# Mutational analysis of an antibody interface with homeobox protein HD-3

An arginine projecting from a helix, next to a patch of nonpolar side chains, was the most distinctive residue of the site studied on homeobox protein HD-3 from *Encephalitozoon cuniculi*. The binder was an antibody Fv, and each variant was made from, and compared with, the best design so far, termed the template. All structures were predicted, and every effect came from comparing computed interface scores rather than from measurement.

Target sequence: MSRKESKAPRTRMTAGQTRVLMSFFKDNPFPSTTAREKLSKVLGVGPRTVQIWFQNQRQKARGQAKVSDREEGPRACTGSECLGKLCILACAAISRMEEEAAWNLGH

Starting design: VH: QVQLVQSGAEVKKPGASVKVSCKGSGYDFTKYFIHWVRQAPGQRLEWIGEILPLFSHTRYNQKFKGRVTLTVDISASTAYMELSSLRSEDTAVYYCARAGIEVWAFDIWGQGTLVTVSS VL: DVVMTQSPLSLPVTPGEPASISCRSSQSLDDSYGLRVLNWYLQKPGQSPQLLIYGISNRASGVPDRFSGSGSGTDFTLKISRVEAEDVGVYYCMQESVDSATFGQGTKVEIK

Predicted complex (target, then binder):
């Protein structure tokens, strides 16, 4: 009876979907857009859901769940003149590049 | 009507390579993993590796690293296992099997391919 | 590597009697994300293996209800409530995770 109120629940990955994603994560923690789209097709979930899953899994693998809340890419885009969708996308790309570089240094 | 059909028996000399095929029919070949498993005479089943056809994404048992290559031909719905630098210890029946995403188990197996390595 | 150990390795049975096969893993298969699976396969004489039980306790399609699986942690059991002649063969437990896939040694079930 864990669902007592009628709120829109988050869709959770099944154990099977997670197993596929973990297999790919082991070999490639930073999948390309093409790889995410193929995973999306195989798993029957949206590419953004795949992207978020990989993002969250990288944070878990670092053992820094608390610290990672502060360095999460696009939400940290605070440049003085950051306006519009293009700026947001640029900030996200920079944050991902920074995260990938840090990952490579630690491995 | 779902089935996996493997290529026929092979006899090889030590040092050669072998390539076993596994053709799937009756299902969407791109939605299932293909695993390879072998069984030497009197021995347990031994996992070799897996491939997800849509990506050609592979995972291998470290025991076989460097000697095994898994590939697919999606247009032919066929998976291949190539094992190189054969030794007498590689004499075994080689099976392919498929595994689903939600039912993660080898639910359909090929008939097996005997590979004999002898001088 | 996760080592899977079956016992007994040989199991002579009388038709109509129950049978039980044990499988132990060297590491716990308990996992909050469900990423480790424990399955059972039967290889009848002269045949390819066939799936019996998946996910510890779920019977595969077409498998009679006299077969059941149970267990958790490191200890797993396959039971046959009333053995029939068609049940002879080698039974394998198998675990799979993202890191490994390993089979037990097999348990050869024979009519005595």
């Amino acid at each position: 009876m864990s669902r007592k109120e009628s709120k829109a629940p988050r869709t959770r990955m099944t154990a099977g979907q997670t197993r596929v994603l973990m297999s790919f994560f082991k070999d490639n923690p930073f999948p390309s857009t093409t790889a995410r789209e193929k995973l999306s097709k195989v798993l029957g979930v949206g590419p953004r859901t795949v992207q978020i899953w990989f993002q969250n899994q990288r944070q878990k693998a670092r053992g820094q769940a608390k610290v990672s809340d502060r360095e999460e890419g696009p939400r940290a885009c605070t440049g003085s003149e950051c306006l519009g969708k293009l700026c947001i996308l640029a900030c996200a790309a920079i944050s991902r590049m920074e995260e990938e570089a840090a990952w490579n240094l630690g491995h | 009507q779902v089935q996996l059909v493997q290529s026929g028996a092979e006899v090889k000399k030590p040092g050669a390579s072998v390539k076993v095929s596994c053709k799937g029919s009756g299902y969407d070949f791109t939605k299932y993993f293909i695993h390879w498993v072998r069984q030497a005479p009197g021995q347990r089943l031994e996992w070799i590796g897996e491939i997800l056809p849509l990506f050609s994404h592979t995972r291998y048992n470290q025991k076989f690293k460097g000697r095994v290559t898994l590939t697919v031909d999606i247009s032919a719905s066929t998976a291949y296992m190539e094992l190189s630098s054969l030794r007498s210890e590689d004499t075994a029946v080689y099976y392919c099997a498929r595994a689903g995403i939600e039912v993660w188990a080898f639910d359909i197996w090929g008939q097996g391919t005997l590979v004999t390595v002898s001088s | 590597d996760v080592v899977m150990t079956q016992s007994p390795l040989s199991l002579p049975v009388t038709p109509g009697e129950p049978a039980s096969i044990s499988c132990r893993s060297s590491q716990s298969l308990d996992d909050s994300y469900g990423l480790r699976v424990l399955n059972w396969y039967l290889q009848k004489p002269g045949q390819s293996p066939q799936l019996l039980i998946y996910g510890i306790s779920n019977r595969a399609s077409g498998v009679p209800d006299r077969f059941s699986g149970s267990g958790s942690g490191t200890d797993f059991t396959l039971k046959i409530s009333r053995v029939e002649a068609e049940d002879v063969g080698v039974y394998y437990c198998m675990q799979e995770s993202v890191d490994s896939a390993t089979f037990g040694q097999g348990t050869k079930v024979e009519i005595k």

Residues were numbered sequentially along each chain. Those marked heavy or light belonged to the antibody, and all others to the target.

## 1. Heavy Ile101→Leu

The mutation heavy Ile101→Leu, in CDR-H3, was predicted to be damaging. Isoleucine had rested against a nonpolar patch formed by target Gly16, Val20, Val42 and Leu43. With leucine the complex could not be modelled reliably, so the new contacts were uncertain. Because the two side chains differ only in branching, the patch may have been sensitive to shape as well as hydrophobicity.

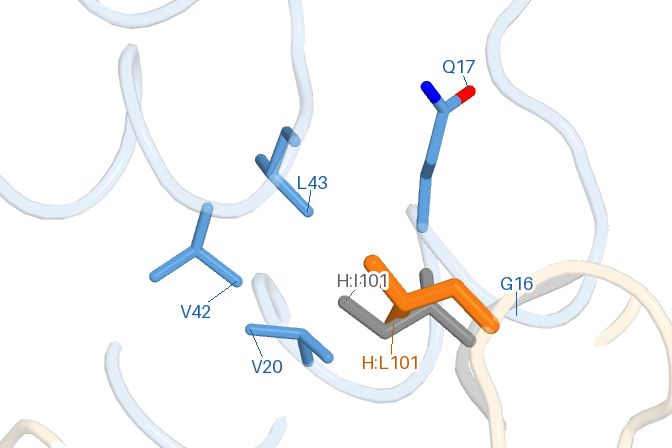
Heavy Ile101→Leu, with the old binder laid onto the new pose, showing the old side chain in gray, the new one in orange, and target Gly16, Gln17, Val20, Val42 and Leu43 in blue. The close-ups each come from a single predicted structure, whose polar contacts are dashed; some don't hold up in repeat predictions, and the text doesn't count them.

## 2. Heavy Phe33→Tyr

Heavy Phe33→Tyr, in CDR-H1, was superior by the score and became the template. Both rings lay against target Val20, and the added hydroxyl made no hydrogen bond to the target. Elsewhere, heavy His57 gained contact with Ser23 and a hydrogen bond to Asp27, while light-chain contacts with Met22 and Ser23 were lost. The benefit may therefore have come indirectly, through a small shift in the interface.

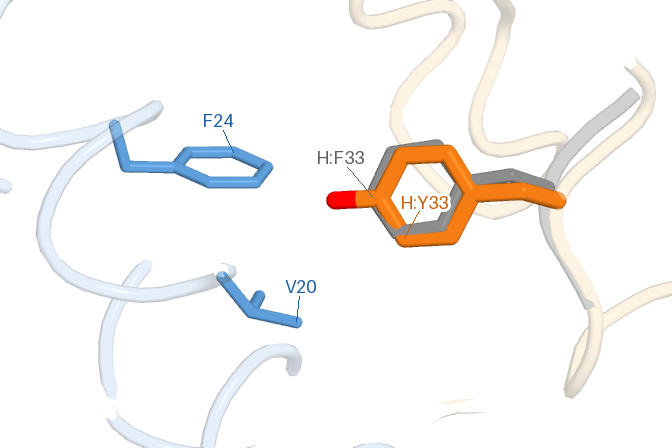
Heavy Phe33→Tyr beside target Val20 and Phe24.

## 3. Heavy Phe55→Val and light Glu96→Arg

Together, heavy Phe55→Val in CDR-H2 and light Glu96→Arg in CDR-L3 were predicted to be highly advantageous, and both were carried forward. Phenylalanine had touched target Phe24, Ala35, Lys38 and Leu39, and valine retained all but Ala35. Light residue 96 had no persistent target contact in either form.

Heavy Leu52 exchanged Phe24 for Val42, heavy Leu54 reached Lys41, and heavy Arg59 gained a hydrogen bond to the Ser23 backbone, although light Tyr33 lost its bond to Lys60. The smaller valine perhaps let CDR-H2 settle more closely, but neither mutation was tested alone, so the gain could not be assigned to either.

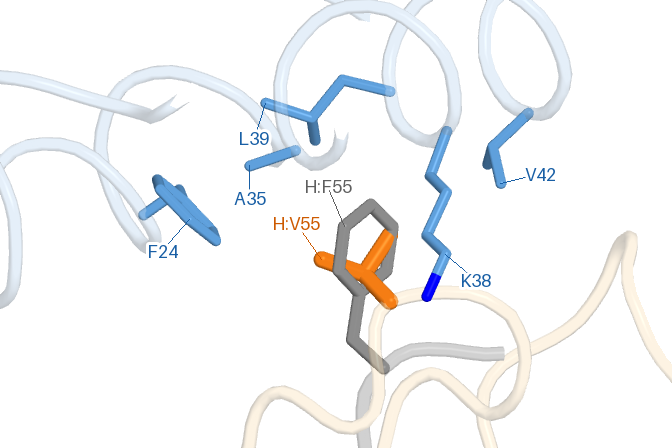
Heavy Phe55→Val among target Phe24, Ala35, Lys38, Leu39 and Val42.

## 4. Heavy Leu54→Trp and heavy Arg59→His

The CDR-H2 pair heavy Leu54→Trp and heavy Arg59→His was predicted to be tolerated without benefit, leaving the template unchanged. Tryptophan met the same target residues as leucine, namely Lys38, Lys41 and Val42, so its bulk found no new partner. Arginine had formed a salt bridge with Asp27, bonded to the Ser23 backbone and touched Lys26. Histidine instead touched Ser23 and hydrogen-bonded to Asp27, plausibly preserving enough of that polar pairing.

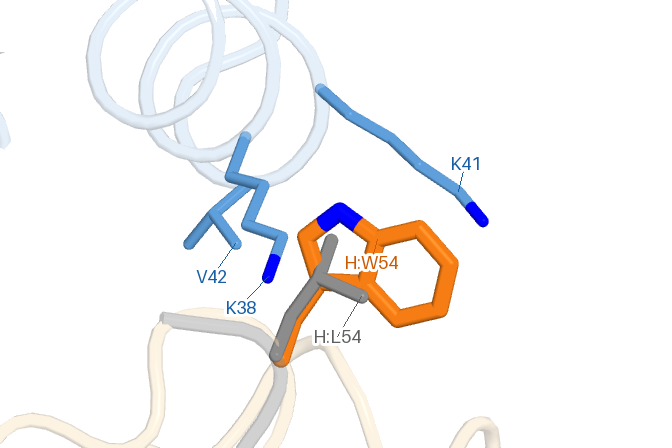
Heavy Leu54→Trp with target Lys38, Lys41 and Val42.

## 5. Heavy Thr58→Asp

The variant carrying heavy Thr58→Asp, in CDR-H2, was inferior by the score. Both side chains only grazed target Asp27. Elsewhere, light-chain hydrogen bonds to Lys60 and Ser23 appeared, while losses included heavy Arg59 against Lys26 and heavy Ile101 against Val42. Repulsion between the new carboxylate and Asp27 was a possible cause, but the direct contacts did not explain the result.

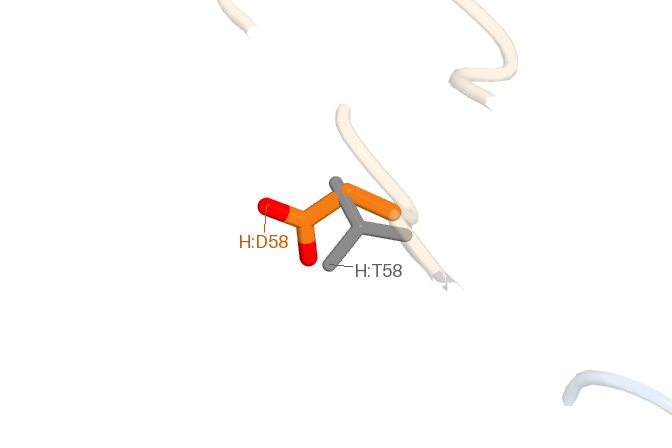
Heavy Thr58→Asp, with no target residue near enough to be drawn.

## 6. Heavy Arg59→Asn

Heavy Arg59→Asn was level with the template by the score and was not retained. The arginine's salt bridge to target Asp27 gave way to hydrogen bonds from asparagine to Ser23 and Lys26, and light Asp99 lost its salt bridge to Lys26. As with histidine, another polar group appeared able to substitute for the positive charge.

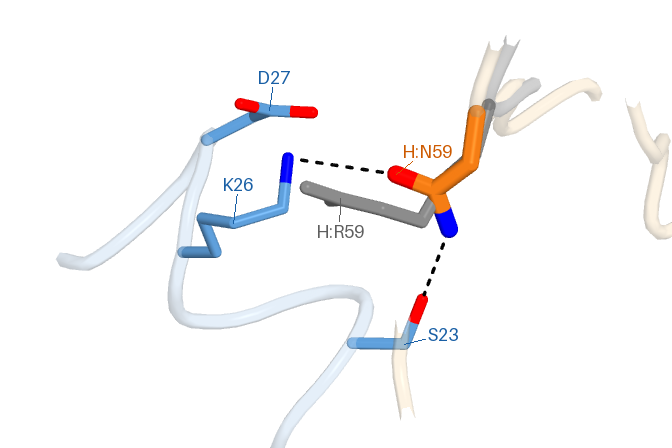
Heavy Arg59→Asn near target Ser23, Lys26 and Asp27.

## 7. Heavy Lys31→Phe and light Leu35→Tyr

Combining heavy Lys31→Phe in CDR-H1 with light Leu35→Tyr in CDR-L1 was predicted to be neutral, and the template stood. Phenylalanine traded the lysine's hydrogen bond to the backbone of target Lys41 for nonpolar contact with Val42. Tyrosine covered Thr18, Arg19 and Met22, as leucine had. The rings thus seemed to replace contacts without extending the interface.

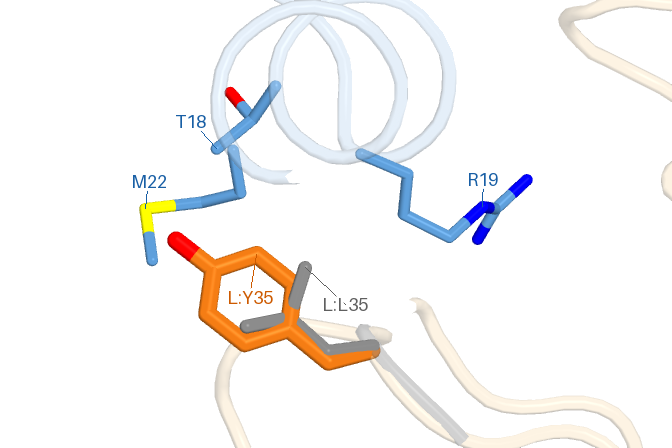
Light Leu35→Tyr against target Thr18, Arg19 and Met22.

## 8. Heavy His57→Met

A damaging effect was predicted for heavy His57→Met, in CDR-H2. Methionine preserved the contacts with target Ser23 and Phe24 but could not donate the histidine's hydrogen bond to Asp27. Neighbouring heavy-chain contacts with Lys38, Lys41 and Val42 were also lost. This suggested that a polar ring suited this partly polar surface better than a flexible nonpolar chain.

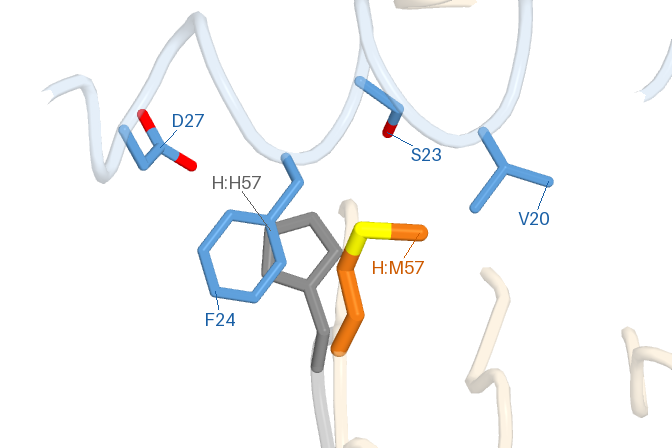
Heavy His57→Met with target Val20, Ser23, Phe24 and Asp27.

## 9. Heavy Trp104→Asp

Heavy Trp104→Asp, in CDR-H3, was predicted to be slightly advantageous and entered the template. Tryptophan had leaned against target Arg19; aspartate kept that contact and added a salt bridge. However, heavy Ile101 and heavy Glu102 lost their backbone hydrogen bonds to Arg19, which may have offset part of the gain from charge pairing. Heavy His57 also switched its hydrogen bonding from Asp27 to Ser23.

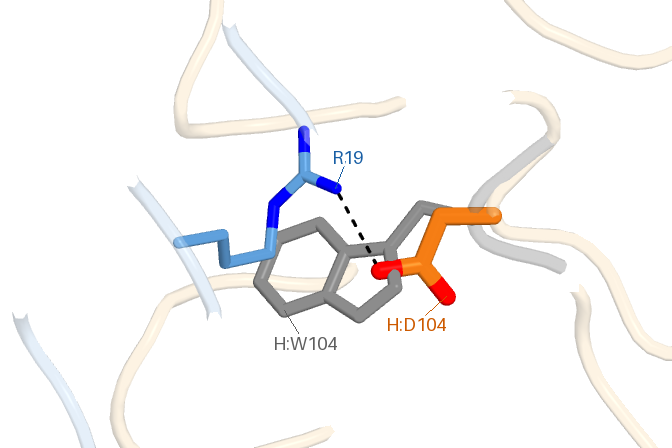
Heavy Trp104→Asp beside target Arg19.

## 10. Light Tyr33→Glu

The CDR-L1 mutation light Tyr33→Glu was predicted to be tolerated, with no gain, and was not kept. Tyrosine had only brushed target Ala15 and Lys60, whereas glutamate formed a salt bridge with Lys60. An ion pair at the rim of an interface often barely repays the cost of displacing water, which may have applied here.

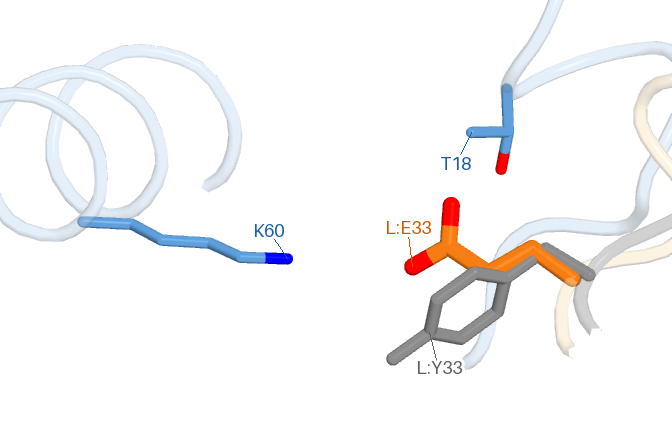
Light Tyr33→Glu with target Thr18 and Lys60.

## 11. Heavy Ile101→Asp and heavy Glu102→His

The CDR-H3 variant combining heavy Ile101→Asp and heavy Glu102→His was far inferior by the score. Isoleucine had covered target Gly16, Val20, Val42 and Leu43, and glutamate had hydrogen-bonded to Thr14. Neither replacement held a consistent contact. A carboxylate was probably a poor match for the nonpolar patch, although its effect could not be separated from the loss at Thr14.

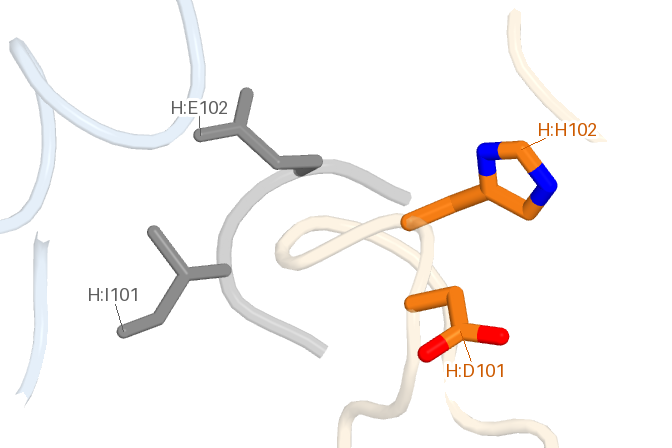
Heavy Ile101→Asp and heavy Glu102→His, with the old binder laid onto the new pose and no target residue close enough to be drawn.

## 12. Light Val98→Ile

By the score, light Val98→Ile in CDR-L3 was equivalent to the template, which was retained. Valine had touched target Arg19, Met22, Ser23 and Lys26, and isoleucine kept all but Ser23. This face of the helix apparently had room for the extra carbon but offered it no further partner.

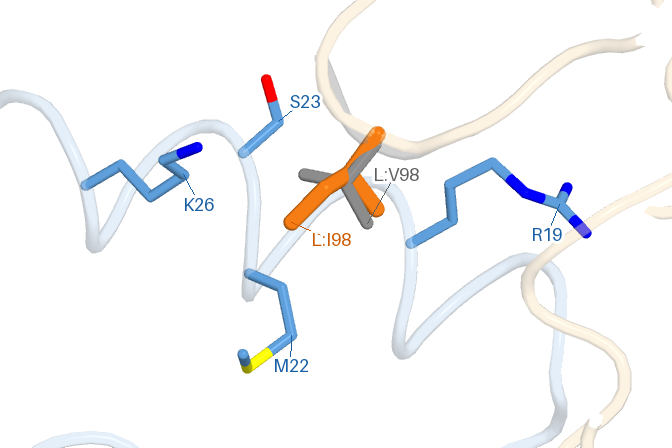
Light Val98→Ile against target Arg19, Met22, Ser23 and Lys26.

## 13. Heavy Tyr33→Trp and light Val98→Phe

Heavy Tyr33→Trp and light Val98→Phe were jointly predicted to be tolerated, but did not displace the template. Tryptophan sat against target Val20 as tyrosine had. Phenylalanine kept the valine's partners and added a backbone hydrogen bond to Ser23, while heavy His57 lost its bond to the Ser23 backbone. Both positions seemed to accommodate larger rings without net benefit.

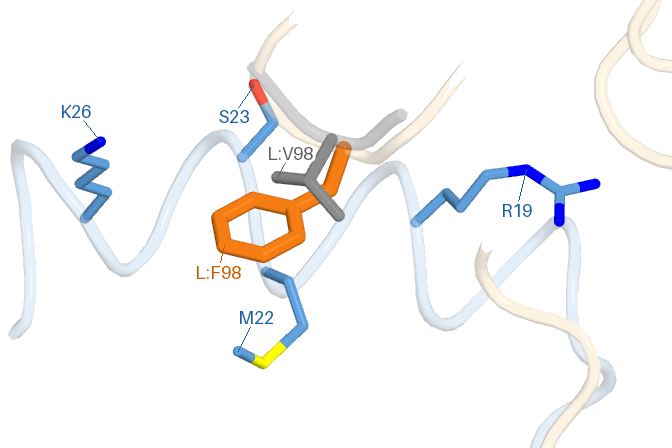
Light Val98→Phe with target Arg19, Met22, Ser23 and Lys26.

## 14. Heavy Tyr33→Phe

The reversion heavy Tyr33→Phe was predicted to be neutral, and tyrosine stayed in the template. Contact with target Val20 persisted without the hydroxyl. Tyrosine's earlier advantage was therefore not reproduced, perhaps because it depended on surroundings that later mutations had altered. The contacts at this position did not account for the difference.

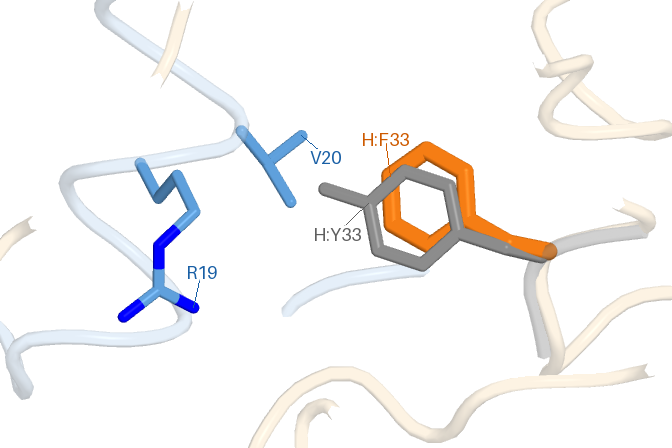
Heavy Tyr33→Phe near target Arg19 and Val20.

## The final design and the preferences of the target

The best design was variant 9, which carried heavy Phe33→Tyr, heavy Phe55→Val, heavy Trp104→Asp and light Glu96→Arg. It was far superior to the starting design by the score, and its interface was predicted with confidence.

Final design: VH: QVQLVQSGAEVKKPGASVKVSCKGSGYDFTKYYIHWVRQAPGQRLEWIGEILPLVSHTRYNQKFKGRVTLTVDISASTAYMELSSLRSEDTAVYYCARAGIEVDAFDIWGQGTLVTVSS VL: DVVMTQSPLSLPVTPGEPASISCRSSQSLDDSYGLRVLNWYLQKPGQSPQLLIYGISNRASGVPDRFSGSGSGTDFTLKISRVEAEDVGVYYCMQRSVDSATFGQGTKVEIK

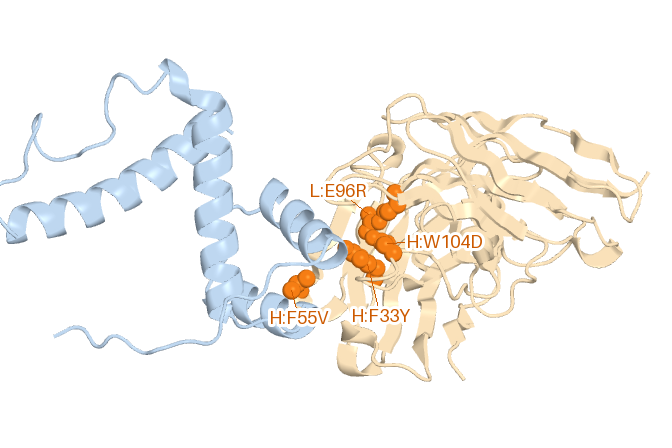
The final complex, with the target in pale blue, the binder in pale orange and the side chains that differ from the start as orange spheres.

The predictions favored a nonpolar centre, with heavy Ile101 against target Gly16, Val20, Val42 and Leu43, and an aromatic ring at heavy position 33 against Val20. Heavy Leu52, heavy Leu54 and heavy Val55 extended this surface along the helix bearing Lys38 to Val42, although the valine's advantage was seen only together with light Arg96. Around that centre, the predictions slightly favored aspartate at heavy position 104 opposite Arg19, preferred histidine to methionine at heavy position 57, and accepted several hydrogen-bonding side chains at heavy position 59. Heavy Glu102 bonded to Thr14 and light Asp99 paired with Lys26, while light Leu35 and light Val98 lay along the Arg19 helix.

Larger side chains at heavy position 54 and light positions 35 and 98 brought no predicted gain in the variants tested, nor did a salt bridge to Lys60. The changes to avoid, by these predictions, were leucine at heavy position 101, aspartate there together with histidine at heavy position 102, methionine at heavy position 57 and aspartate at heavy position 58.